User: The target is proteasome assembly chaperone 2 from [Candida] intermedia.

Target sequence: MPLDCLTGSVLVVPSISIANIPQLASDLLIHTLNFSKVDSLSDKYLYPFASPVDYTDKPSDGISLGLEVYYSKENNLTILHQRSPLMPGFAAAHVEEVLVPFIKEGKFNHVVFLSLSDAGLVEHIAPGGISIYTNEDILSDGLTKLHISESDIQPLAKSPGSGSKYEEALVKSLAASTNLSIFVSYVYEGDNFYDAQLLASKVAGVLNVFPKAWKTPVSWFGVYGDKPAPLAIEEGMYG

Starting minibinder sequence: GATTRTLEAVDDDGDVVETVTTIARIVEDDGERYLDAIVTFSGDVDPDLLEEPKHIPGLEEARYDEENNELILRFRNRL

The predicted pose of the binder on its target:
């Protein structure tokens, strides 16, 4: 099996959520740590997506698709990078037909789902905080593979739930049989890049990895994305 | 070339509640390459669902064609 090299690694699964913070955090991890693309999964349940391959220093040839698998051997970390949202009504099918088979074949040590919650809905007042909810204390071996303070950990049942059908379906399918943690970033509207850096730092930190600086890929500030759109394009976009 | 997919969304009882057809192709227009996609819905479209695709990175055009119940997307995603 071509994915045997992923066995025992930690799998990061970002949600599609407010301002794409989990996607931005995945970009930081992929482009700052030593990652390679190792597979693409079925994207039939996502809105169509294709783009040129992203980069930090030198342009790279090829096309990125909506659902790709990235692996860092050095960090024993796998990221499922999702660049397009699920079409409505297909979350359960996507989890059952695409994610569950991949996770079973990959034999990951731990699955980390990156989620968000509105900080205004929580009784505490620490926006930018990241809480970890896990079932690992129910399964054997506990948290021996992740460097997480016991004071940061709560039972999986106490997760606020993002209202996401994707998160709900994934938890239902995995919680009884797989070490699963949900990392919840509590955010307000604001600086999405800062929040993404906090989330990426939390993921790296649980693997005992502390980058000195984050490498941002060109798509974040894009050669064309920081310039005003030409007038004709603006007038034609919404018809 | 063009790719066509038709998917059925079902409710908790297994009944089909929506059929979605996606047609996607690479096109060249004015010397630029695009990914064009048309997503056609069989039933009424929740207006909130029309806003989610507008957040896809690299999207240059999103238009809802109410007559044909189609979401029309164009990506020119050059880095």

Model: All structures and binding changes here are computed predictions, not experimental observations.

User: The first mutant is E60Y+R78V. Binder E60 in strand 4 has no lasting contact with the target, and R78 in strand 5 grazes target P52 and Y224. What happens?

Model: The pair is predicted to impair binding. The model cannot place this mutant reliably, and neither substitution can be blamed alone. The starting design remains the template, the best design so far.

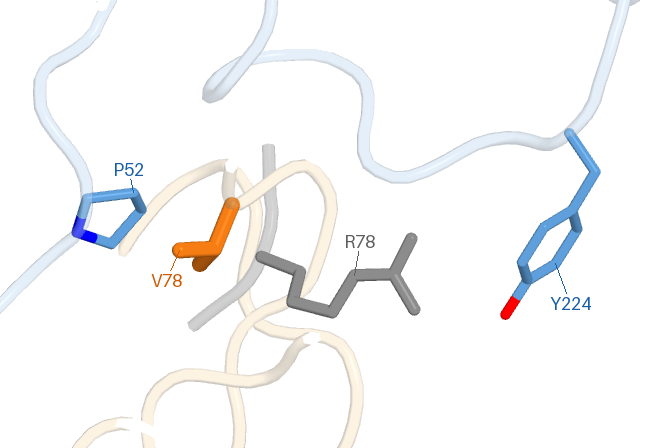
R78V beside target P52 and Y224, with the old side chain gray, the new one orange and target residues blue. Only one of the repeated predictions is pictured each time, with dashes for its possible hydrogen bonds; the text counts only contacts that most of the models share.

User: What about I56->P? This binder loop residue rests against target Y47, F49 and P85.

Model: It is predicted to be damaging, leaving no trustworthy binding arrangement. Proline restricts the backbone and has less reach than isoleucine, so it may fit this hydrophobic patch poorly. I56 stays.

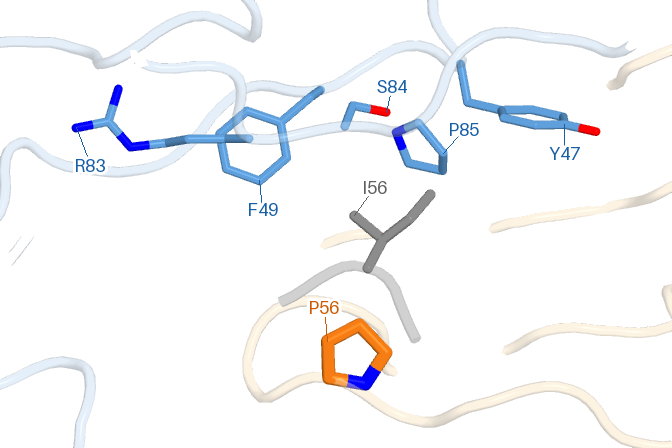
I56P overlaid on the earlier pose, with target Y47, F49, R83, S84 and P85.

User: Next is E61V+L71A. E61 in strand 4 makes no consistent target contact, while L71 in strand 5 leans on target Y47.

Model: These are predicted to be tolerated, with no clear gain, so the template stands. V61 stays uninvolved and A71 only brushes Y47. The binder moves, its P57 meeting target N20 and its A9 leaving target G89. The leucine contact appears dispensable, or perhaps the new contact compensates.

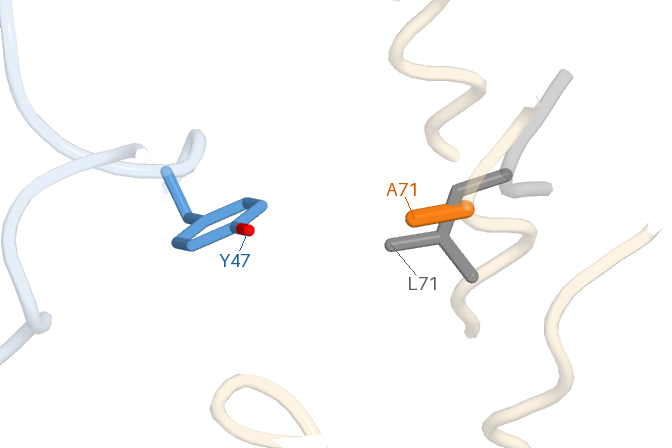
L71A next to target Y47.

User: And A24F+I56L? A24 in strand 2 touches target P48, and I56 sits against Y47, F49 and P85.

Model: The prediction is impaired binding, with no dependable placement, and both are dropped. Phenylalanine could crowd P48, or leucine's different branching could spoil the loop's fit, but this mutant cannot separate the two.

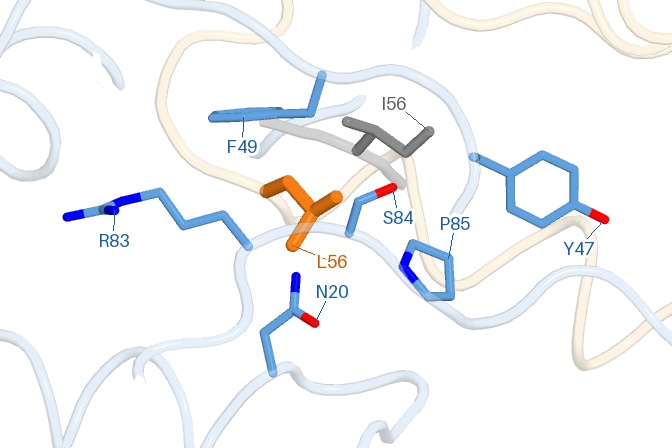
I56L among target N20, Y47, F49, R83, S84 and P85.

User: How does E52Q+R78Y fare? Binder loop residue E52 lightly touches target P85 and L86, as R78 does P52 and Y224.

Model: This combination is predicted to be damaging and is not kept. The model finds no convincing complex, and such faint original contacts do not explain why.

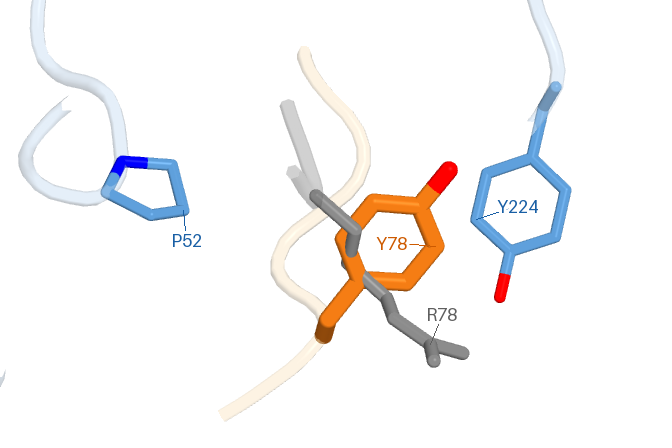
R78Y overlaid on the earlier pose, with target P52 and Y224.

User: What does E52->D do by itself, at that same edge by P85 and L86?

Model: It is predicted to impair binding, and the binder's position becomes uncertain. Aspartate keeps the charge but is one methylene shorter, which suggests that glutamate's length matters, either for reach or for the loop's shape. E52 stays.

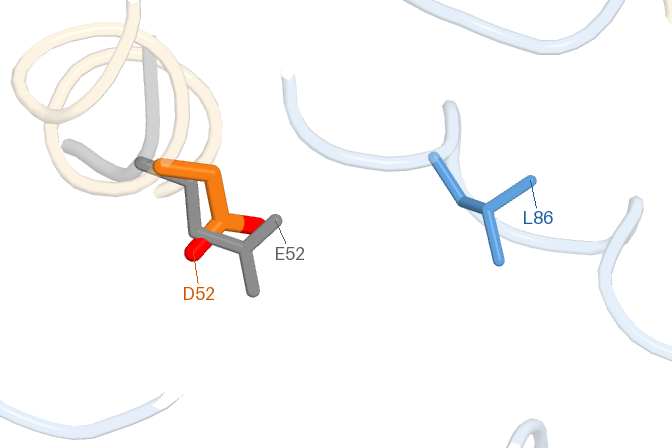
E52D overlaid on the earlier pose, with target L86.

User: Now E60->Q, where the glutamate has no persistent partner on the target?

Model: Predicted binding is essentially unchanged, so the template is retained. The binder shifts, but Q60 finds no regular partner either. A negative charge seems unnecessary here.

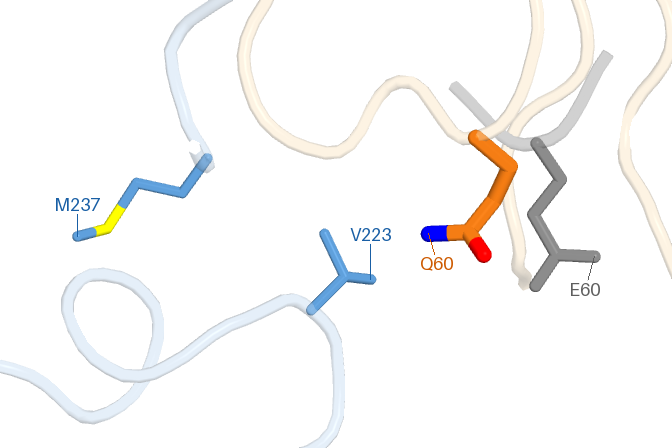
E60Q with target V223 and M237.

User: What about E18->M in strand 2? This glutamate also makes no stable target contact.

Model: It is predicted to improve binding greatly, and this mutant becomes the template. M18 lies against target P88, and a flexible nonpolar chain plausibly suits the proline ring better than a carboxylate does. As the binder resettles, R5 loses its salt bridge to target D43 and L79 leaves target P52, so neither interaction appears essential.

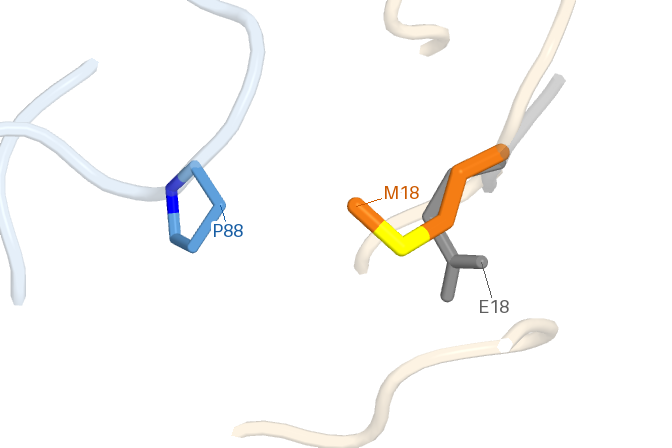
E18M beside target P88.

User: On that template, what about A24G+G58V? A24 now just skims target P48, and binder loop residue G58 skims Y224.

Model: Together they are predicted to be severely damaging and are discarded. G24 loses touch with the target, while V58 presses against target F49 and S51. In the shifted complex, binder L35 leaves F49 and A50, and L79 trades target I63 for P52 and Y55. Valine may displace useful packing, or glycine may loosen strand 2.

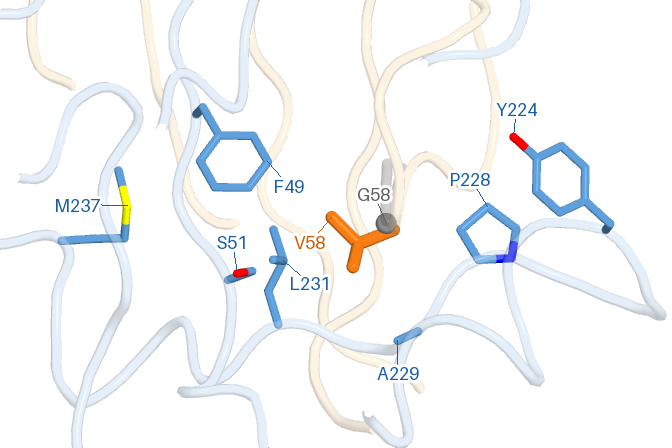
G58V with target F49, S51, Y224, P228, A229, L231 and M237.

User: Next, E8K+E52A. E8 in strand 1 grazes target F90, and E52 now rests on P85.

Model: A large impairment of binding is predicted, so the template holds. K8 and A52 keep those same contacts, but the binder moves, and both its M18 and V45 come away from target P88. That loss may be the cost, though either the charge reversal or the truncation could cause it.

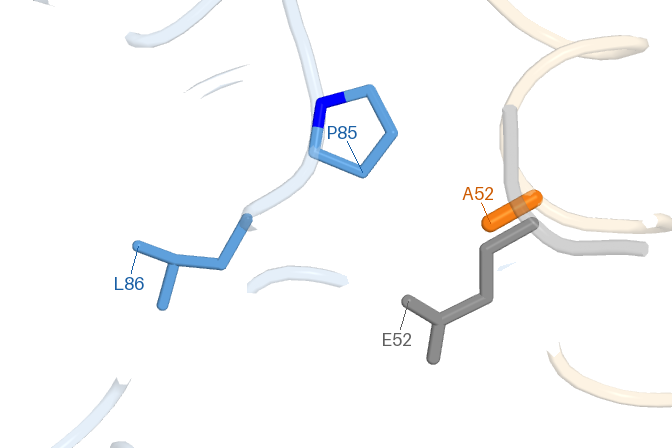
E52A near target P85 and L86.

User: And T22->I? This strand 2 threonine contacts target P48 and M87.

Model: Isoleucine is predicted to impair binding and is not adopted. It touches the same residues, but binder V20 loses target M87 and L79 loses I63. The larger side chain may nudge the binder out of position, even though its chemistry matches the nonpolar surface.

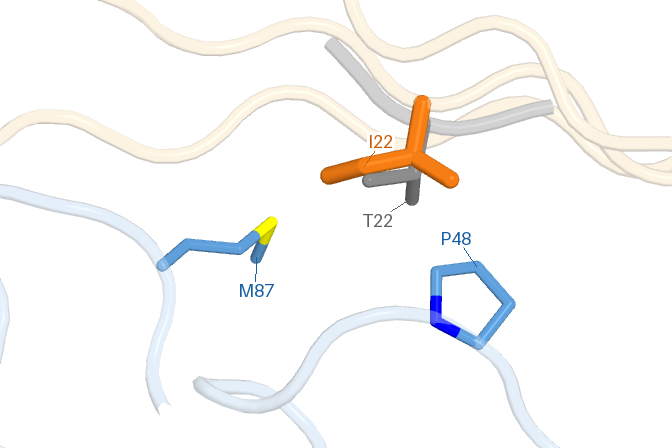
T22I against target P48 and M87.

User: How about L59M+R78K? Binder loop residue L59 has no regular target contact, and R78 now lies against target Y224.

Model: The pair is predicted to be tolerated without benefit, leaving the template as it is. M59 remains unengaged, and K78 lies against target P52 instead. Both substitutions preserve the side chain's character, which may be why little changes.

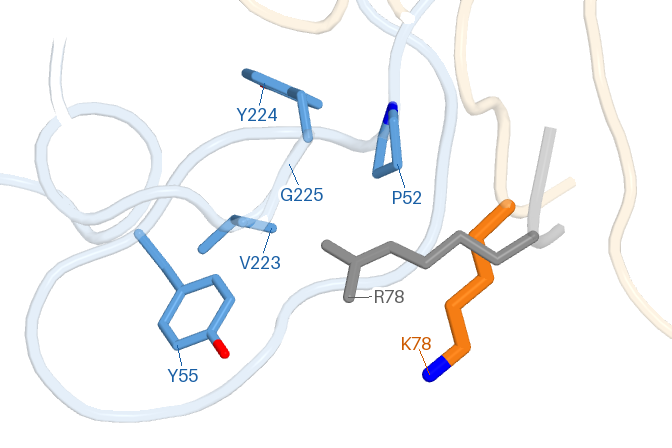
R78K with target P52, Y55, V223, Y224 and G225.

User: What about V45T+H55R, both in binder loops? V45 touches target P88, while H55 contacts target I18 and makes a backbone hydrogen bond to N20.

Model: This mutant is predicted to be advantageous and becomes the template. T45 no longer holds a target contact, and R55 only brushes target A19, N20 and P85. The binder repositions, bringing its F41 onto target M87, I56 onto Y47 and P57 onto F49, while M18 leaves P88 and T22 leaves P48 and M87. The gain probably comes from this repacking, with neither substitution individually creditable.

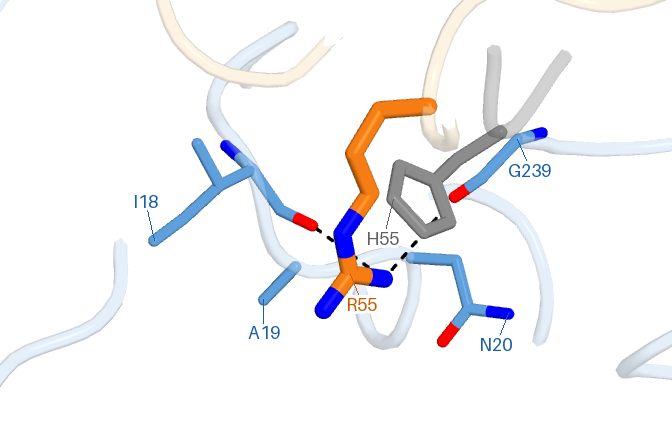
H55R with target I18, A19, N20 and G239.

User: Then R5->L, in strand 1, where the arginine lies along target K44?

Model: Leucine is predicted to impair binding sharply, so R5 stays. The binder docks in a different way, with L5 against target F49 and R83. Arginine's long, charged side chain may help set the orientation, whereas leucine may favor a competing hydrophobic spot.

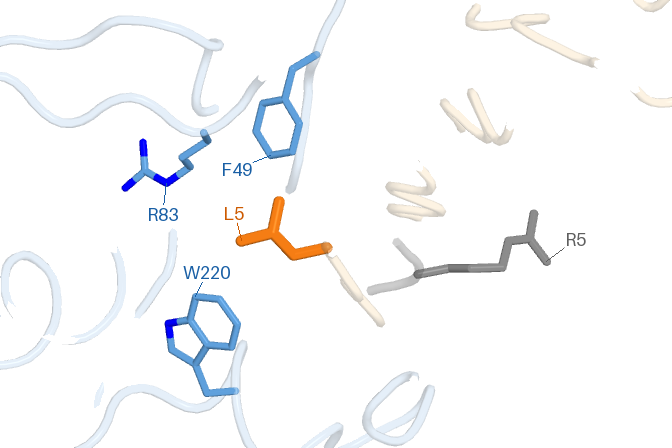
R5L with the earlier binder overlaid on the new pose, beside target F49, R83 and W220.

User: And E8->R, where the glutamate makes only glancing contact with target F90?

Model: It is predicted to be very damaging and is rejected. No reliable complex emerges. E8K also appears in a mutant that fares badly, so positive charge may be unwelcome here, though the contacts do not show why.

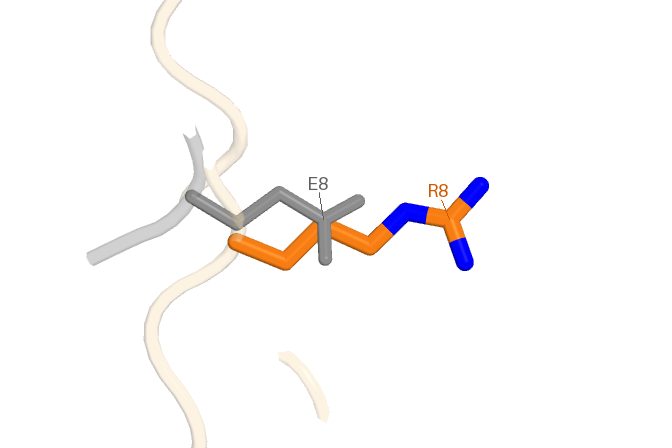
E8R overlaid on the earlier pose, with no target residue near enough to draw.

User: Which design is best overall, and what does this target want?

Model: The best carries E18M+V45T+H55R. It is predicted to bind far better than the start, with a confidently modelled interface.

Its sequence is: GATTRTLEAVDDDGDVVMTVTTIARIVEDDGERYLDAIVTFSGDTDPDLLEEPKRIPGLEEARYDEENNELILRFRNRL

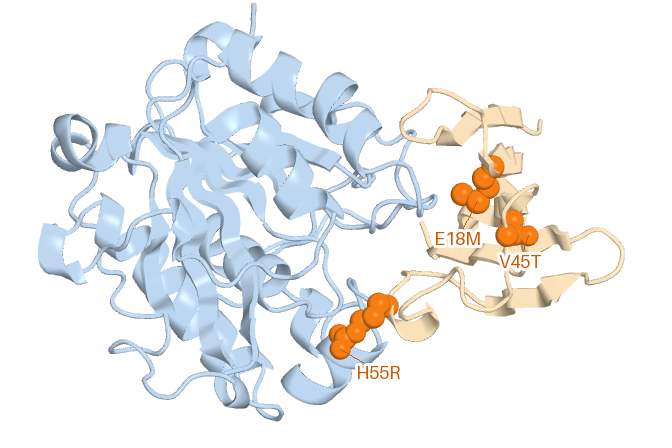
The final complex, with the target pale blue, the binder pale orange and side chains that differ from the start as orange spheres.

The predictions favor closely fitted nonpolar side chains over the target's loops. Binder A37, V39, F41, L73 and F75 cover target Y47 and P48. Binder L7, A9, V20, F41 and L49 cover the stretch from target M87 to F90. Binder I56 and P57 meet target Y47, F49 and P85, while L79 reaches A50 and I63. Most of these positions are untested, so their role is inferred from contacts.

At the binder's edges, the predictions favor arginine at 5, by target K44, and glutamate at 8 and 52, the latter ending up against target I18. Methionine at 18 gives the largest predicted gain, although its P88 contact does not persist, and T45 and R55 are supported only as a pair.

They disfavor proline at 56, isoleucine at 22, leucine at 5, arginine at 8 and aspartate at 52, and the paired changes involving A24 also fare poorly. Added hydrophobicity is favored only where it seems to fit without disturbing the surrounding packing.